Engineer: An arginine at the end of a strand stands out in this site, offering both a charge and a long side chain to lie against. The target is a bacterial TOBE domain protein: MQTSARNQFEGTVKSIKNGAVNSEIIIELAGGKEIAAAITCESVAGLDLAVGKSVLAWVKAGSVLLATDADDYAFSARNQLSGTIRQIHRGTVNAVVELDADGLAVSAGITLHSAQALHLQVGQTATALFKASAVVLAVKK

The starting binder is an antibody Fv: VH: EVQLVQSGAEVKKPGESLKISCKGSGYTFTSFNIGWVRQMPGKGLEWMGFIIPKDGYTNYAPSFQGQVTISADKSISTAYLQWSSLKASDTAMYYCARENLQTPQQILDSWGQGTLVTVSS VL: DIQMTQSPSSLSASVGDRVTITCRASQSISNYLAWYQQKPGKAPKLLIYAASTLQSGVPSRFSGSGSGTDFTLTISSLQPEDFATYYCQQLFNLPFTFGQGTKVEIK

The predicted pose of the binder on its target:
Amino acid sequence: MQTSARNQFEGTVKSIKNGAVNSEIIIELAGGKEIAAAITCESVAGLDLAVGKSVLAWVKAGSVLLATDADDYAFSARNQLSGTIRQIHRGTVNAVVELDADGLAVSAGITLHSAQALHLQVGQTATALFKASAVVLAVKK
Amino acid sequence: EVQLVQSGAEVKKPGESLKISCKGSGYTFTSFNIGWVRQMPGKGLEWMGFIIPKDGYTNYAPSFQGQVTISADKSISTAYLQWSSLKASDTAMYYCARENLQTPQQILDSWGQGTLVTVSS
Amino acid sequence: DIQMTQSPSSLSASVGDRVTITCRASQSISNYLAWYQQKPGKAPKLLIYAASTLQSGVPSRFSGSGSGTDFTLTISSLQPEDFATYYCQQLFNLPFTFGQGTKVEIK
């Protein structure tokens, strides 16, 4: 399956915590990394999500924030993945940064101005941040 | 103060293997990338690729992908360029250079003296 | 890949001349351009980065200008030690390609 989202993660549902309107889904990826997703309770039922089920997770690169020197802060984003910048693909207005978080590839879409202002370079450490609500889940029918 | 010292000139035959070295000093080796540049006799500079010595990650220019191996041993502050089977067309001067990670751009701010590799029948 | 085209390929000039070398990128590279000088038998030396920022220790007779696709290296008054080959390099996107070089020779 192909989508416009640059980040695709394959994993297994590890836990489901149901709330009044939304459920938090923890997805275990290869290598033991986790992604948190927040989807409606209706979607949990509609996708027949259960612990052990295989899922695909997508996140748009534009929904991924990059932070440098982030150690002094706590973030509300449920997904926080620290790693090394492997590539920066600069366009005229935008840049896409490819991050390697201990084997997990994460793409962030930022402005060229922001990439310049943060002095981003390949080999630098950065943290990718994205909300659980920015994660789209799918299952094979 | 910052120095990149490369291994000496090599004369080889086609089909032989070769590993040349680039030793960095006067700076923290793992805080900078190392790039490699080829210059064929009488020709211009060609960017070959780089290595992040901190973890060994490499990126190659398309024309060099699969043709050479870039590696590093951070414990001795040394980067390597390696061929498993040399060709006569590999005859060139090979430079290593430090890629600065503390400026906005990955400039090649310090260069090794070069290693001349001659491959002839 | 971003192609870098230098003009001219070579030029002859006298000591004291103003020398201008151009470099054109096949797409916009903002100011992600460096200039290098290489003398025969020697490694290249960084002169200018970010299109116009002079590297420490480089004489002020060297200057760089441009943004986007068109860039210029200028030597305001050529000195005997400036007879060399000059290269531009884009640092915008991998692979970080060089121009083909411009040789500056004694007239």

Analyst: That is Arg90. Binder residues carry the label heavy or light, all others are the target's, and numbering runs sequentially along each chain. Every structure and outcome here comes from computation rather than experiment.

Engineer: The first trial puts isoleucine in place of heavy Leu101, which rests on Gln121, and threonine in place of light Phe92, which lies against Arg90 and Leu112 and hydrogen-bonds to Arg90 through its backbone. What happens?

Analyst: The pair is predicted to be severely damaging, and no reliable complex emerges. Threonine may be too small to replace the ring, though either mutation could be responsible.

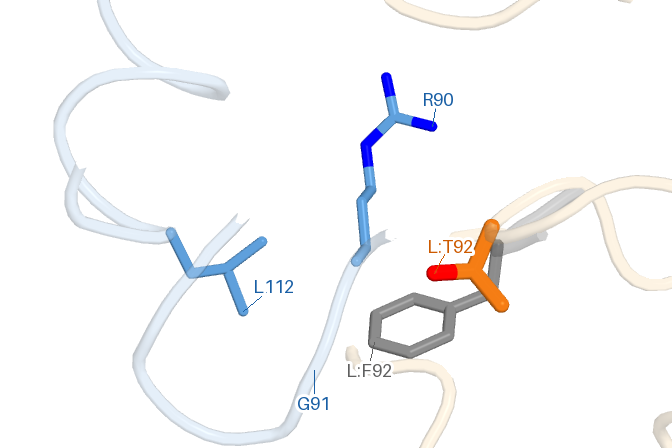
Threonine in place of light Phe92 near Arg90, Gly91 and Leu112, with the old side chain gray, the new one orange and target residues blue. These views use one predicted model apiece and draw its polar contacts as dashes; the text counts only contacts that most of the models share.

Engineer: What about glutamine in place of light Phe92, with isoleucine in place of heavy Thr103, whose backbone bonds to Gln121?

Analyst: This scores below the parent, and its placement is uncertain. Polar glutamine may cover Leu112 poorly, but the isoleucine could also contribute.

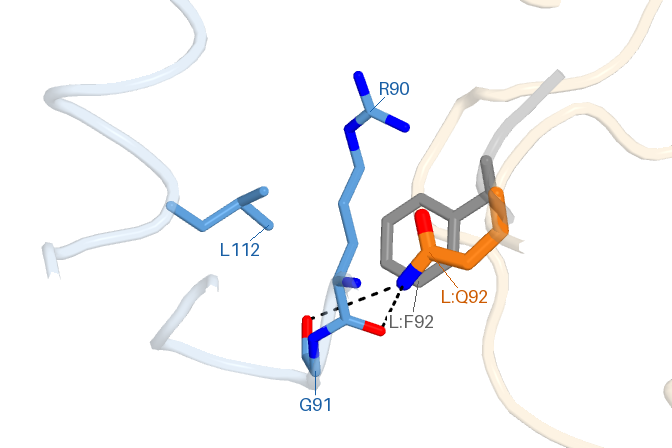
Glutamine in place of light Phe92, beside Arg90, Gly91 and Leu112.

Engineer: Next come serine in place of heavy Thr58 and arginine in place of light Leu94. Neither old residue has a lasting target contact.

Analyst: Together they are predicted to improve binding, and both enter the parent. Heavy Ser58 remains out of contact, while light Arg94 reaches Val122. Its long hydrocarbon stem may supply useful packing, though the mutations' effects are not separated.

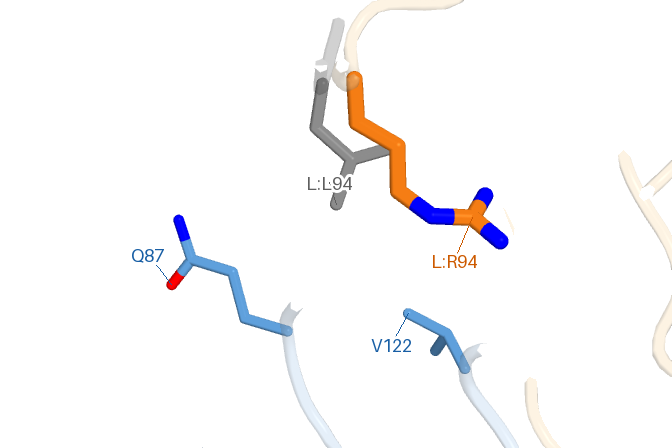
Arginine in place of light Leu94, with Gln87 and Val122.

Engineer: Heavy Asp55 forms a salt bridge with Arg86. What of leucine in place of that aspartate, plus isoleucine in place of light Arg94, which touches Val122?

Analyst: The variant scores far below the parent and has no dependable pose. Leucine cannot pair with a charge, so the missing salt bridge is a plausible, unproven cause.

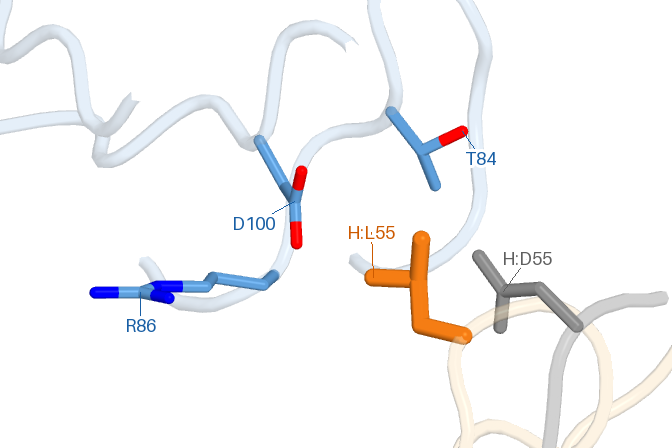
Leucine in place of heavy Asp55, near Thr84, Arg86 and Asp100.

Engineer: And arginine in place of heavy Lys54, which hydrogen-bonds to Thr125, with aspartate in place of light Arg94?

Analyst: These are predicted to be tolerated, scoring about level, so the parent stays. Heavy Arg54 bonds to Thr84 and the Gly123 backbone. Light Asp94 leaves Val122 and only grazes Gln87, and heavy Gln106 loses a bond to the Val122 backbone. Gains may offset losses, and light Arg94 appears dispensable here.

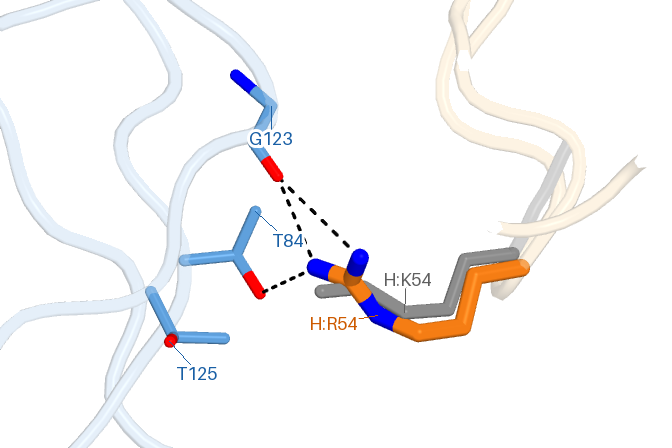
Arginine in place of heavy Lys54, with Thr84, Gly123 and Thr125.

Engineer: Now take glutamate in place of light Tyr32 and histidine in place of light Asn93. The tyrosine lies against Arg90 and Gln116 and bonds to Arg90, while the asparagine meets His89 and Arg90 and bonds to the latter's backbone.

Analyst: They are predicted to impair binding greatly, leaving no trustworthy arrangement. Both alter the surroundings of Arg90, where shape may matter more than an opposite charge.

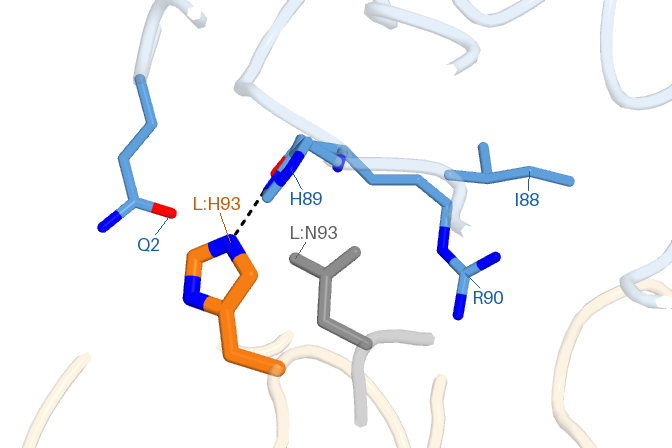
Histidine in place of light Asn93, near Ile88, His89 and Arg90.

Engineer: How about leucine in place of heavy Lys54, the partner of Thr125, with arginine in place of light Asn93, beside His89 and Arg90?

Analyst: The result falls far below the parent, without a credible docking position. Leucine's side chain cannot hydrogen-bond, and the new arginine might crowd or repel Arg90. Either could explain it.

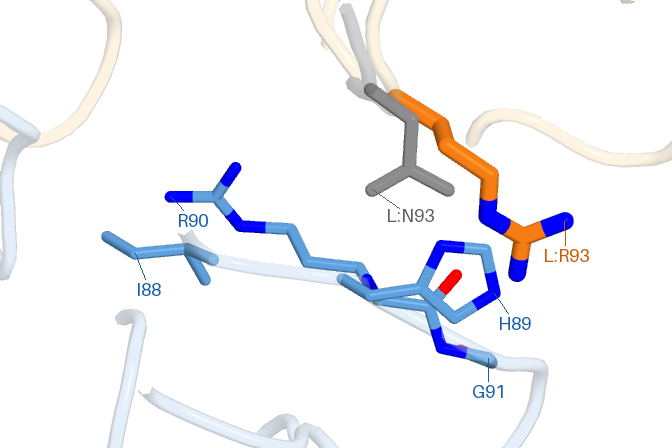
Arginine in place of light Asn93, laid onto the earlier design's pose near His89, Arg90 and Gly91.

Engineer: Suppose we have methionine in place of heavy Tyr57, which leans on Arg86, and histidine in place of light Phe92, against Arg90 and Leu112.

Analyst: That is predicted to be highly damaging, with the complex unresolved. Broad aromatic faces suit arginine, and flexible methionine or smaller, more polar histidine may be poor substitutes.

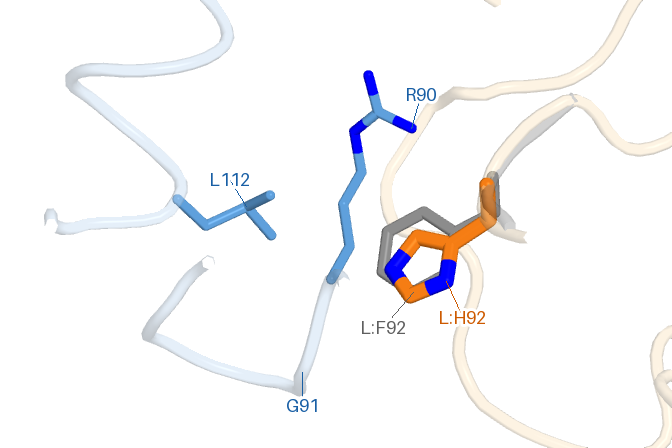
Histidine in place of light Phe92, alongside Arg90, Gly91 and Leu112.

Engineer: Another trial has isoleucine in place of heavy Leu101, currently against Gly123, and glycine in place of heavy Thr103, whose backbone bonds to Gln121.

Analyst: This combination is predicted to be advantageous and becomes the parent. Heavy Ile101 contacts Gln121 and Gly123, and its backbone bonds to Gln121 and Gln124. Heavy Gly103 keeps the Gln121 bond, and heavy Gln106 gains a backbone bond there too. Branched isoleucine and flexible glycine may together settle the loop. That also casts suspicion on light Thr92 in the first trial.

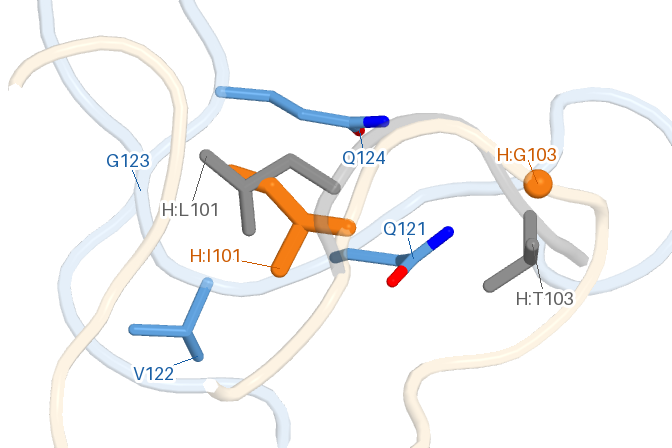
Isoleucine in place of heavy Leu101 and glycine in place of heavy Thr103, beside Gln121, Val122, Gly123 and Gln124.

Engineer: What follows from glutamate in place of light Tyr32, against Arg90 and Gln116, plus proline in place of light Arg94, against Val122?

Analyst: Predicted binding is sharply impaired, and the pose is unreliable. Both variants with this glutamate fare badly, suggesting the ring matters, although proline could also distort its loop.

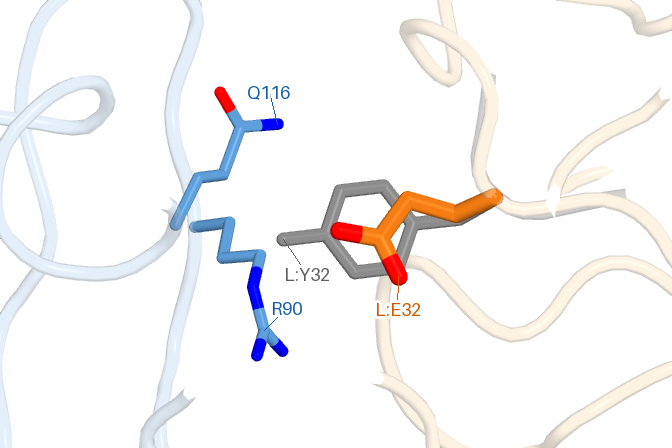
Glutamate in place of light Tyr32, with Arg90 and Gln116.

Engineer: Consider threonine in place of heavy Ser58, which has no stable contact, and leucine in place of heavy Ile101, which engages Gln121, Gly123 and Gln124.

Analyst: Those reversions score below the parent. Heavy Leu101 touches only Gly123, and heavy Gln106 loses its backbone bond to Gln121. Since heavy Thr58 stays out of contact, isoleucine's shape probably accounts for the difference.

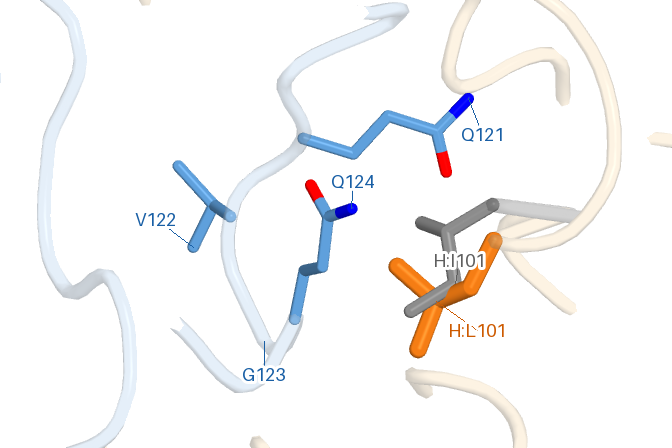
Leucine in place of heavy Ile101, near Gln121, Val122, Gly123 and Gln124.

Engineer: Then phenylalanine in place of heavy Gly103, bonded to Gln121, and aspartate in place of light Asn31, which just brushes Gln116?

Analyst: The pair is predicted to be damaging. Both positions keep those contacts, and heavy Ile52 gains Val122, but heavy Ile101 loses its Gln124 bond and heavy Asp55 nears the like-charged Asp100. The bulky ring may shift the loop, though its share is unclear.

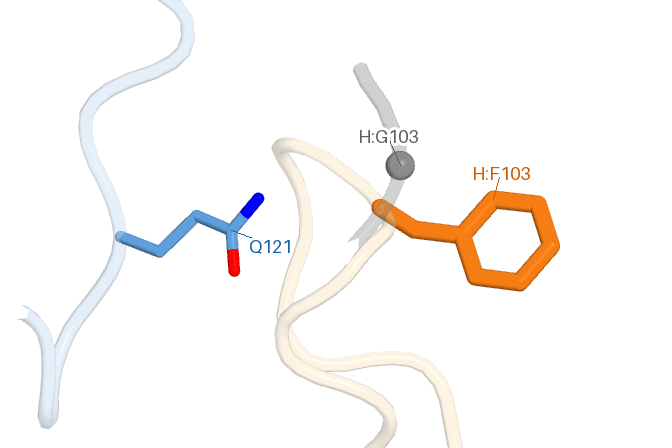
Phenylalanine in place of heavy Gly103, beside Gln121.

Engineer: What does threonine in place of heavy Gln106 do alone? The glutamine's backbone bonds to Gln121.

Analyst: It scores above the parent and is carried forward. Threonine keeps that bond and adds another to Gln121, probably because its short side chain holds a hydroxyl close by. Heavy Ile52 gains Val122, and heavy Lys54 settles against Thr84. Heavy Asp55 approaches Asp100 here too, so that proximity seems affordable.

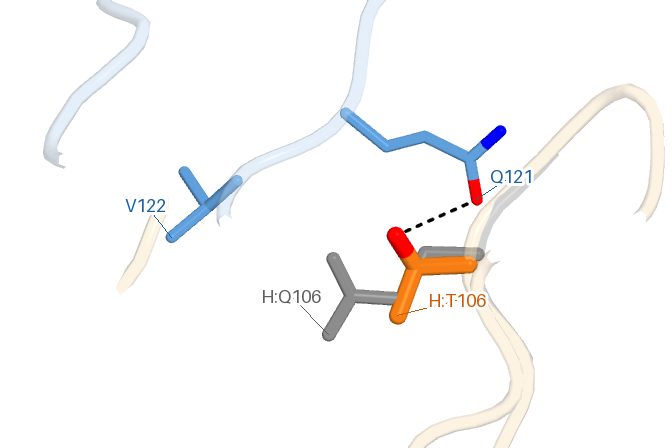
Threonine in place of heavy Gln106, with Gln121 and Val122.

Engineer: And tyrosine in place of heavy Ile101, which meets Gln121, Gly123 and Gln124, with aspartate in place of light Arg94, against Val122?

Analyst: These are predicted to impair binding, so the parent stands. Heavy Tyr101 retains only packing on Gln121, and light Asp94 has no persistent contact. Heavy Lys54 loses its packing on Thr84, and heavy Tyr57 loses a bond to Gln87. The aspartate appeared in a tolerated pair earlier, so I suspect the tyrosine fits poorly.

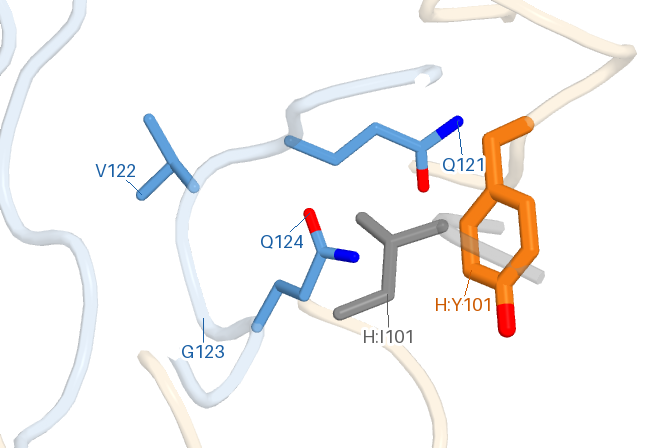
Tyrosine in place of heavy Ile101, near Gln121, Val122, Gly123 and Gln124.

Engineer: Which design is best overall?

Analyst: The one carrying heavy Ser58, Ile101, Gly103 and Thr106 with light Arg94. It scores far above the start, with a confidently modelled interface: VH: EVQLVQSGAEVKKPGESLKISCKGSGYTFTSFNIGWVRQMPGKGLEWMGFIIPKDGYSNYAPSFQGQVTISADKSISTAYLQWSSLKASDTAMYYCARENIQGPQTILDSWGQGTLVTVSS VL: DIQMTQSPSSLSASVGDRVTITCRASQSISNYLAWYQQKPGKAPKLLIYAASTLQSGVPSRFSGSGSGTDFTLTISSLQPEDFATYYCQQLFNRPFTFGQGTKVEIK

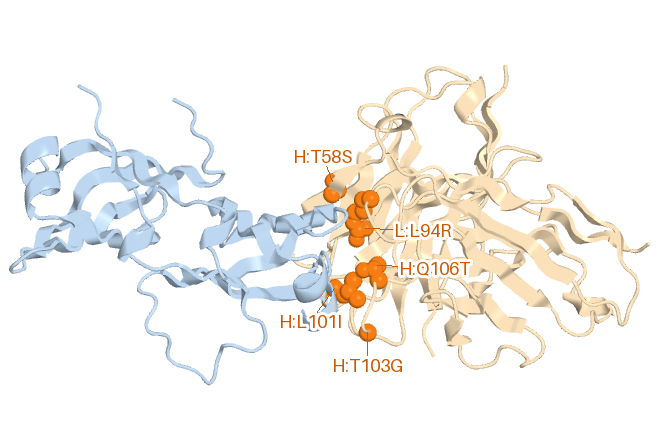
The final complex, target pale blue and binder pale orange, with side chains that differ from the start as orange spheres.

Engineer: So what does this target want?

Analyst: Around Arg90, the predictions favor aromatic rings at light Tyr32 and Phe92, and a compact amide at light Asn93. At Arg86, they favor the negative charge of heavy Asp55 and the ring of heavy Tyr57, with a long hydrogen-bond donor such as heavy Lys54 nearby.

Along Gln121 to Gln124, they favor branched heavy Ile101, tiny heavy Gly103 and the hydroxyl of heavy Thr106. Val122 meets heavy Asn33, Phe50 and Ile52, all untested, and the more negotiable light Arg94.

Most of this rests on paired mutations, but the predictions argue against removing the rings or the salt bridge at the target's arginines, enlarging light Asn93, or putting bulky aromatics at heavy positions 101 and 103.